Interviewer: This site asks a binder to cover greasy helical surfaces while also accommodating the arginines and glutamates among them. The target is a PadR family transcriptional regulator from Micrococcales.

Target sequence: MSRTSKTRYAVLGMLTHGPMTGYRLREEINGSVGHFWRESFGQLYPTLAQLEDEGLVRRTGTTRSDPFELTDAGRGALRTWLAGEAESLTPERNELLLQLFFGREAPPGVLQGHLRRHWEALEQARSRYAALEQLVLAQDSPDRTYWLITVRHGIALVDATLAWNADASALLEEDLP

Starting minibinder, 63 residues: DKEKIIKALKKMLDDMKKNKKTSPELIDKLRDLIKAAESGEYSSRETLFAAMRLFGEADKEQQ

The predicted pose of the binder on its target:
């Protein structure tokens, strides 16, 4: 069977927290995993229809506004997926690195400006991750460890990128005539 | 721990106010989240997921 989209597993995973409408699923997925997982929500309702056809989710009532809930088969499918190796890593497309690679063609001062603005954005992201870490640590939930792993991955990436930005900025200053 | 959650959110609010690029709408949303957490309208889990949504919006606007 072709499984070219991982939207189904975001849906199944989110429904372990309780029944949700399609609208609520969109909002919860974007919020909870959005810091590491960019989801295309054009496929959300087709995915829900397919999961329902497969018996992995069901509506809790008779109307289109009624929430979906996870079935026992759906929980089993989620657990099977969790036991498997991740099939793909999203290729990274970093426009700033592309600009820096061709940086000899940049007007004077431009790359330094790009790095400074990037630093400011990273500091804001770091502050947001620090707040998220505290919020997760305050949870009394069996899920706390798993949420913390994903948040701390974000912190580690931002901290590493801050260190890189400082080094890149210093290299540009050393390269001045 | 509700007190630690509120403290973390208030610190984030202070940090966002220092950044001139932060939209007033995000600041207002964070204030509303803090109020909902203080009043008990949001549970600890609801506060976490609402913060994650808000911070996802903030990340997109800072790009």
């Amino acid at each position: 069977m072709s499984r070219t989209s991982k939207t189904r597993y975001a849906v199944l995973g989110m429904l372990t927290h309780g029944p949700m409408t399609g609208y609520r699923l969109r909002e919860e997925i974007n919020g909870s995993v959005g810091h590491f997982w960019r989801e295309s929500f054009g496929q959300l309702y087709p995915t829900l229809a397919q999961l329902e056809d497969e018996g992995l989710v069901r509506r809790t009532g008779t109307t289109r506004s009624d929430p979906f809930e996870l079935t026992d088969a759906g929980r089993g499918a989620l657990r099977t997926w969790l036991a498997g190796e991740a099939e793909s890593l999203t290729p990274e497309r970093n426009e700033l690195l592309l600009q820096l690679f061709f940086g000899r063609e940049a007007p004077p001062g431009v790359l330094q400006g790009h790095l400074r603005r990037h630093w400011e954005a990273l500091e804001q992201a770091r502050s947001r991750y620090a707040a998220l870490e505290q919020l997760v640590l305050a949870q009394d939930s069996p899920d706390r460890t798993y949420w913390l792993i994903t948040v701390r991955h974000g912190i580690a990436l931002v901290d590493a990128t801050l260190a890189w930005n400082a080094d890149a900025s210093a290299l540009l200053e050393e390269d001045l005539p | 721990d509700k007190e630690k959650i509120i403290k973390a959110l208030k610190k984030m609010l202070d940090d966002m106010k220092k950044n001139k690029k932060t939209s007033p709408e995000l600041i207002d949303k964070l204030r509303d989240l803090i109020k909902a957490a203080e009043s008990g309208e949001y549970s600890s889990r609801e506060t976490l997921f609402a913060a994650m949504r808000l911070f996802g919006e903030a990340d997109k606007e800072q790009q």

How do they meet?

Designer: The binder's helix 1 lies along the target from Ser127 to Ala138, while its helix 3 reaches target Glu28, Ser32, Leu132 and Trp147. Every structure and outcome here is a computed prediction, with no lab measurement behind it. Each mutant is compared with the parent, the best design so far.

Interviewer: Is M12L+K20P a stronger or weaker binder than the starting design?

Designer: Stronger, by prediction, so it becomes the parent. Binder Leu12 covers target Ser127, Arg128 and Ala131, as methionine does, and position 20 has no steady contact either way. Leucine and proline may stiffen the binder, but the contacts don't explain the gain.

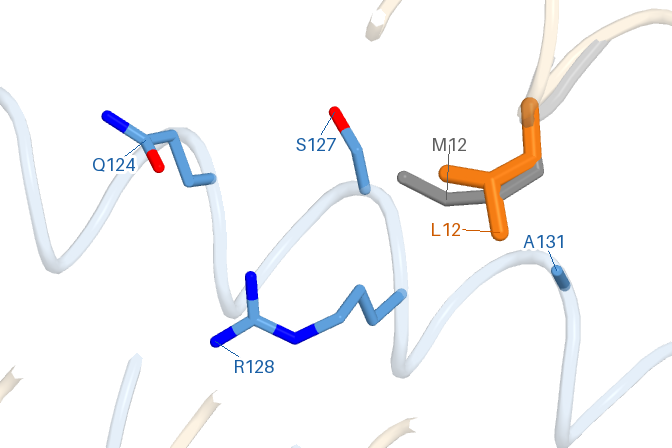
M12L beside target Ser127, Arg128 and Ala131, with the old side chain gray, the new one orange and target residues blue. The close-ups each come from a single predicted structure, whose polar contacts are dashed; the description keeps to bonds found in a majority of the models.

Interviewer: I'm worried I5R+F49Y+R53D+K60R might wreck binding. Should I be?

Designer: Yes, binding is predicted to worsen. Binder Tyr49 touches target Glu28 but gives up phenylalanine's contacts with His17, Ser32 and Trp147. Binder Asp53 loses arginine's salt bridge to target Glu27, putting an acid near acids. Arg5 keeps isoleucine's contacts, and Arg60 finds no steady partner. I suspect 49 and 53, though neither is isolated.

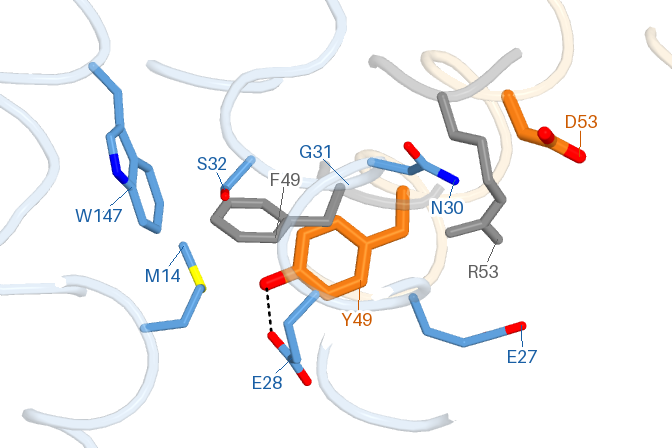
F49Y and R53D near target Glu27, Glu28, Ser32 and Trp147.

Interviewer: Does M52G improve complementarity with the target?

Designer: Yes, predicted binding improves, and the edit stays. Binder Met52 rests against target Gly31, Ser32 and Leu132, whereas glycine only grazes Asn30 and Gly31. Binder Phe49 now gains target Glu28 and Gly31, so removing bulk may let the helix settle better.

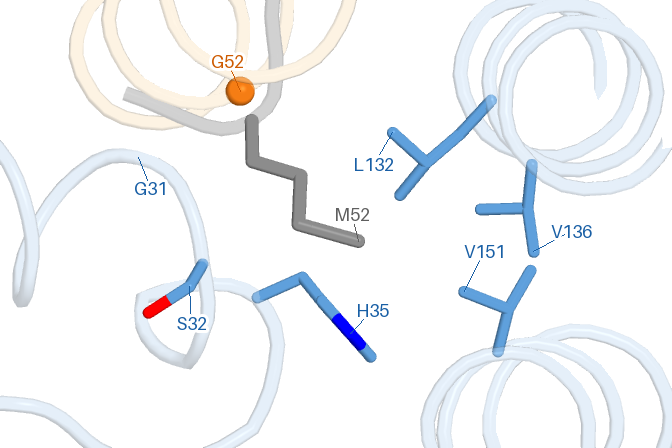
M52G near target Gly31, Ser32 and Leu132.

Interviewer: Rank K11M+M16F against the parent. Which binds more strongly?

Designer: The parent, in the model. Binder Phe16 gains contact with target Arg128, while binder Gln62 loses its hydrogen bond to that arginine and its contact with target Ala121. Position 11 has no steady partner before or after. Either edit could be responsible.

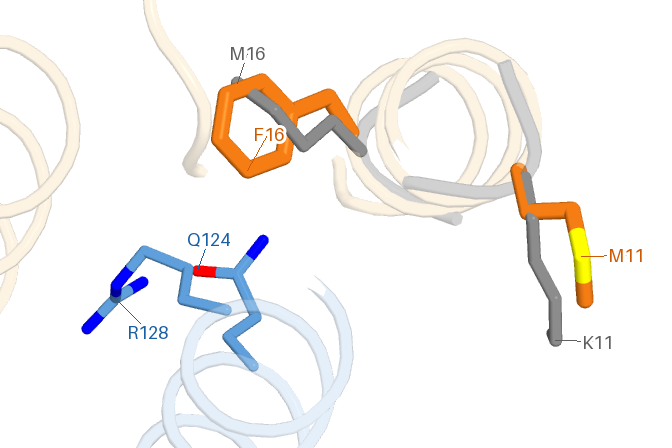
M16F and K11M with target Gln124 and Arg128.

Interviewer: Is N19D stronger or weaker than the parent?

Designer: Neither, it's predicted to be about on par, so the parent stays. Asparagine and aspartate are similar in shape, and both lean on target Gln124 from the binder's loop.

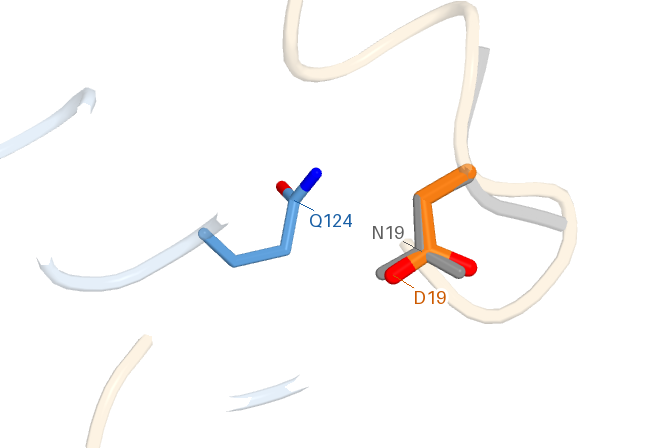
N19D beside target Gln124.

Interviewer: Should I worry about K11M+N19D+Y42L?

Designer: Yes, binding is predicted to fall sharply. Binder Asp19 still touches target Gln124, and positions 11 and 42 have no steady target contact in either design. N19D alone is neutral, which points toward the other edits, but the contacts offer no explanation.

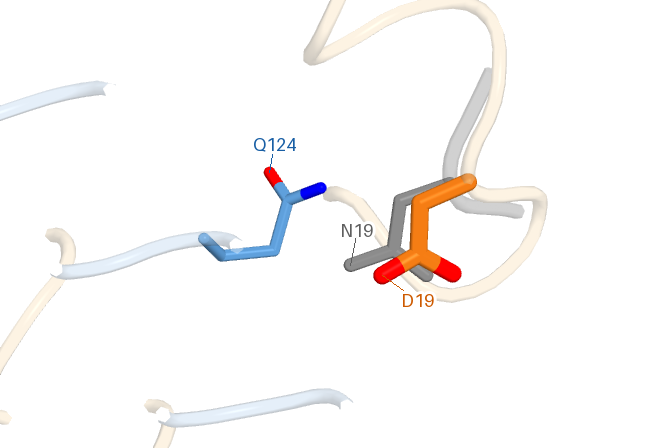
N19D, from the combined mutant, beside target Gln124.

Interviewer: Does L12D make for a better fit?

Designer: No, predicted binding is far worse, and the mutant has no reliable placement on the target. Binder Leu12 covers target Ser127, Arg128 and Ala131. Aspartate probably pays heavily to shed its water there, even beside an arginine, whereas methionine and leucine are both nonpolar.

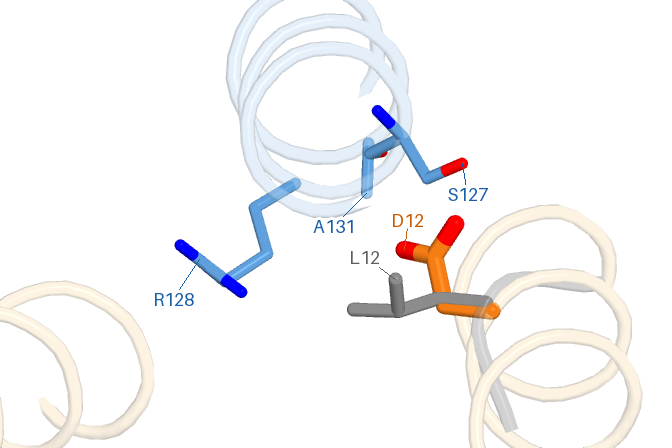
L12D laid onto the parent's pose, near target Ser127, Arg128 and Ala131.

Interviewer: Which binds more strongly, D59S or the parent?

Designer: Neither; their predictions look equivalent, and the parent stays. Binder Asp59 forms a salt bridge with target Arg128, which serine only brushes. That bridge seems to contribute little here, perhaps because water competes for both charges.

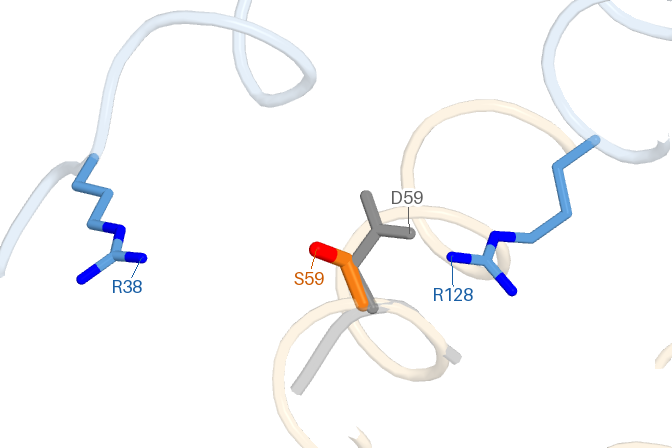
D59S near target Arg38 and Arg128.

Interviewer: Is K4E+K18N stronger or weaker?

Designer: About level in the model, so it isn't kept. Neither binder position has a steady target contact before or after, which may be why the charge changes are tolerated.

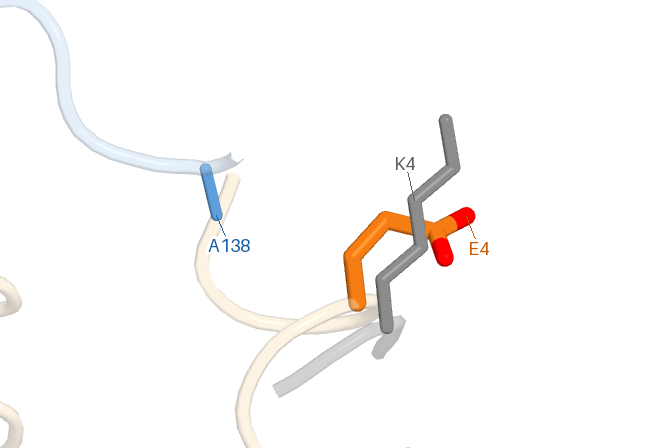
K4E with target Ala138.

Interviewer: Might N19D+G56V+Q62S wreck binding?

Designer: No, it's expected to enhance it, and this becomes the parent. Binder Val56 reaches target Gly34 and Arg38, where glycine has no steady contact. Ser62 gives up glutamine's contacts with target Ala121, Gln124 and Arg128, while Asp19 stays against target Gln124. Valine's added packing is a plausible cause, but it isn't tested alone.

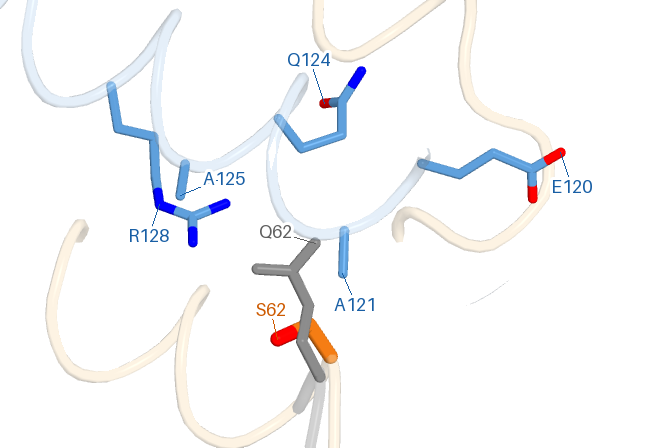
Q62S near target Ala121, Gln124 and Arg128.

Interviewer: Does F49L+F55K+D59N improve complementarity?

Designer: No, computed binding is much worse, with no dependable pose. In the parent, binder Phe49 meets target Glu28, Ser32 and Trp147, Phe55 meets target Arg128 and Leu132, and Asp59 pairs with target Arg38 and Arg128. Removing both rings and the acid, while putting lysine beside an arginine, probably costs too much together.

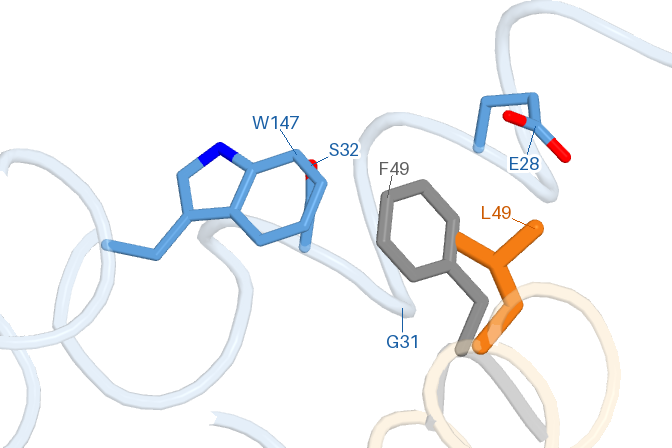
F49L laid onto the parent's pose, near target Glu28, Ser32 and Trp147.

Interviewer: How does F49V+F55V rank against the parent?

Designer: The parent is predicted to bind more strongly. Binder Val49 keeps target Glu28 and Trp147 and trades Ser32 for Gly31. Val55 keeps target Arg128 and Leu132 and adds Tyr129. The valines reach similar neighbors, but presumably bury less surface than the rings.

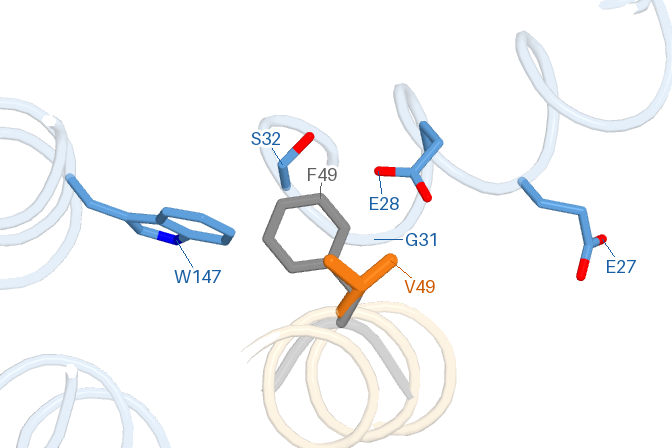
F49V near target Glu28, Gly31, Ser32 and Trp147.

Interviewer: Is K11M alone stronger or weaker?

Designer: Weaker, by prediction. Neither lysine nor methionine at binder position 11 holds a steady target contact, so the cause is unclear. It does suggest that K11M contributes to the earlier losses that include it.

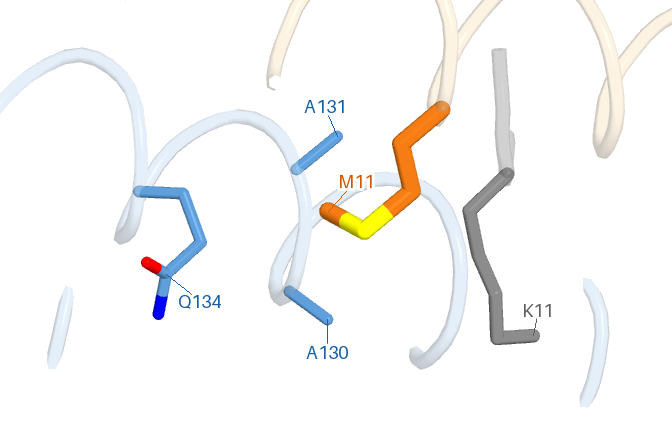
K11M near target Ala130, Ala131 and Gln134.

Interviewer: Should I fear for binding with A8G+D15A+M16F+S44G?

Designer: No, it's predicted to improve, and this is the new parent. Binder Ala15 gives up aspartate's hydrogen bond to target Ser127 but sits against both Ser127 and Arg128. Phe16 goes from methionine's glancing contact with target Gln124 to packing against Arg128. Gly8 loosens alanine's contact with target Gln134, and Gly44 keeps the backbone hydrogen bond to target Gln139. Helix 1 seems to reseat: binder Lys4 gains target Ala138 and Lys11 gains target Ala130 and Ala131, while Ile5 loses its contacts.

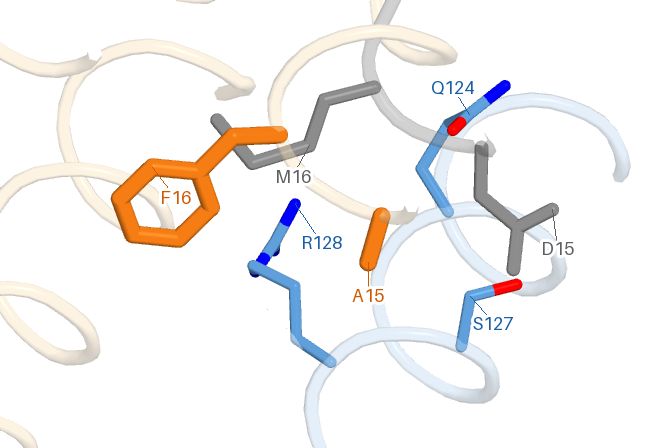
D15A and M16F near target Gln124, Ser127 and Arg128.

Interviewer: Does A15D improve the fit?

Designer: No, modelled binding drops steeply. Binder Asp15 restores the hydrogen bond to target Ser127, but loses alanine's contact with Arg128, and the new contacts of binder Lys4 and Lys11 disappear. This reversal isolates Ala15 as important in this parent. A small, uncharged side chain probably lets helix 1 lie closer, which outweighs the hydrogen bond.

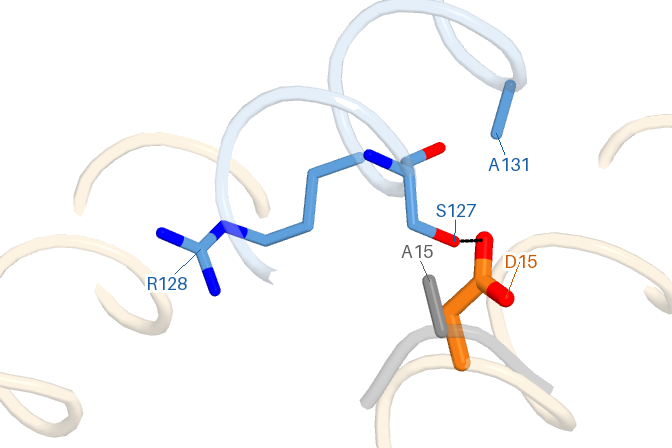
A15D near target Ser127, Arg128 and Ala131.

Interviewer: Rank K7I+R53K+F55W+S62N against the parent.

Designer: The parent comes out ahead in the prediction. Binder Arg53 spans target Glu27, Asn30 and Gly31 and forms a salt bridge with Glu28, whereas lysine engages only Glu27. Trp55 keeps phenylalanine's neighbors and adds a hydrogen bond to the backbone of target Arg128. Ile7 still only skims target Gln134, and Asn62 settles against target Ala121. Losing arginine's broad contact may be the cost, though the edits can't be separated.

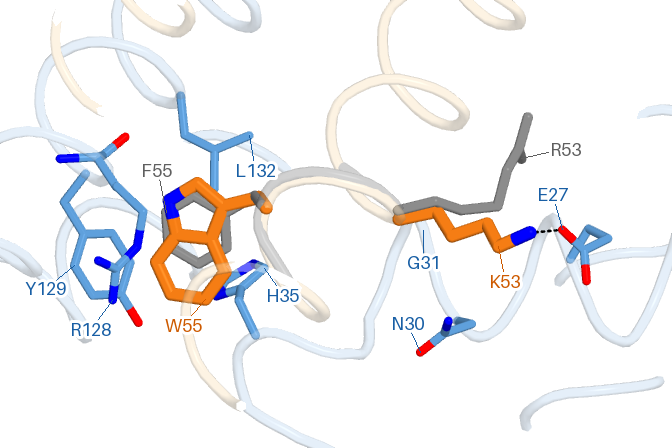
F55W and R53K near target Glu27, Asn30, Gly31, His35, Arg128, Tyr129 and Leu132.

Interviewer: Is L9F+E46F+R53Q stronger or weaker?

Designer: Far weaker, by prediction, and no convincing pose emerges. In the parent, binder Leu9 rests on target Leu135, Glu46 just reaches target Arg24, and Arg53 pairs with target Glu28. Glutamine cannot make that salt bridge, and the new rings may crowd their surroundings, but these are guesses.

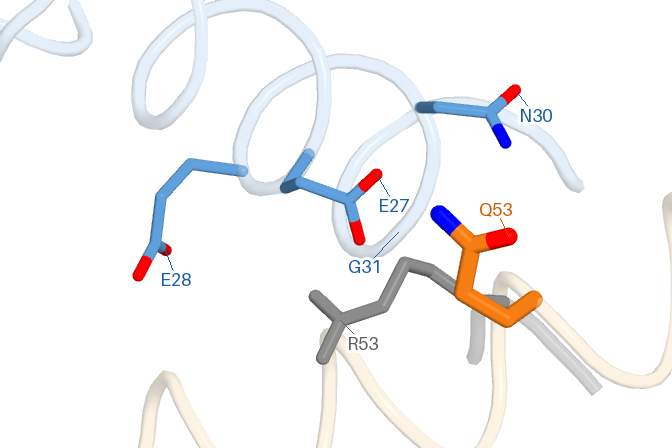
R53Q near target Glu27, Glu28, Asn30 and Gly31.

Interviewer: I'm worried about V56Y. Should I be?

Designer: Yes, binding is expected to weaken. Binder Tyr56 keeps target Gly34 but trades valine's contact with Arg38 for Asn30, and binder Lys4 loses target Ala138. The ring may be too large to sit there without shifting the binder.

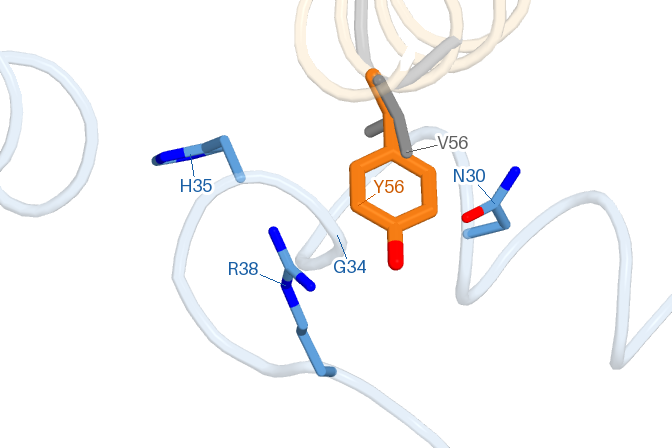
V56Y near target Asn30, Gly34 and Arg38.

Interviewer: Does R53A+V56W improve complementarity?

Designer: No, predicted binding is far worse. Binder Ala53 loses arginine's bonds to target Glu27 and Glu28, and only brushes Asn30 and Gly31. Trp56 adds target His35 to valine's neighbors, but binder Phe49 loses target Gly31 and Lys4 again loses target Ala138. Lost charge pairing and excess bulk could both contribute.

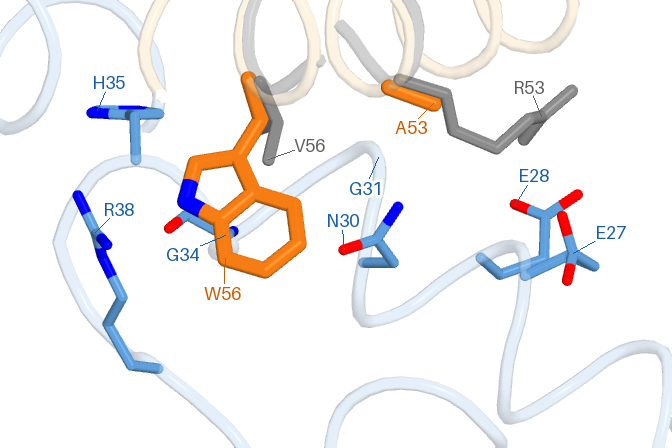
V56W and R53A near target Glu27, Glu28, Gly34, His35 and Arg38.

Interviewer: Which design is best overall?

Designer: The one carrying M12L+K20P, M52G, N19D+G56V+Q62S and A8G+D15A+M16F+S44G. It has a confidently modelled interface and is predicted to bind far better than the start.

Final sequence: DKEKIIKGLKKLLDAFKKDPKTSPELIDKLRDLIKAAESGEYSGRETLFAAGRLFVEADKESQ

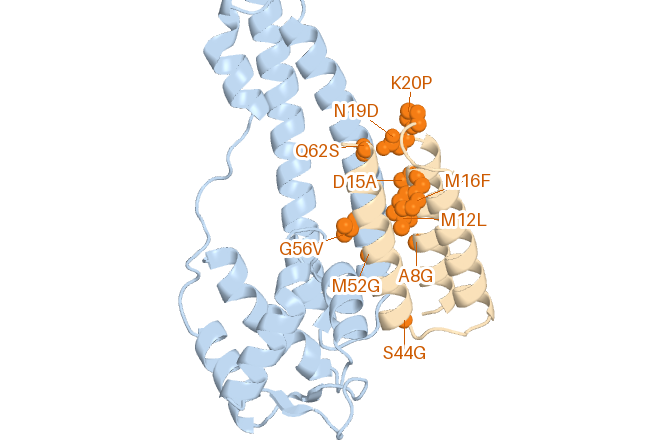
The whole final complex, with the target pale blue, the binder pale orange and side chains that differ from the start as orange spheres.

Interviewer: What does this target want from a binder?

Designer: On the binder's helix 1, the predictions favor nonpolar Leu12 and small Ala15 against target Ser127, Arg128 and Ala131. Phe16 also covers that arginine, though its own contribution is untested. Lysine is preferred to methionine at binder position 11, for reasons that remain unclear.

On helix 3, they favor glycine over methionine at 52 and compact valine over an aromatic ring at 56. Binder Leu48, never varied, covers target Leu135, Val136 and Trp147. The evidence from combined edits supports keeping Phe49 against target Ser32 and Trp147, Phe55 against target Arg128 and Leu132, and Arg53 beside target Glu27 and Glu28.

They disfavor aspartate at binder positions 12 and 15 and shrinking both helix 3 phenylalanines. An individual polar bond can count for little, as with binder Asp59's salt bridge when it is tested alone. Overall, the predictions favor close nonpolar packing, with small side chains where the two proteins need room to meet.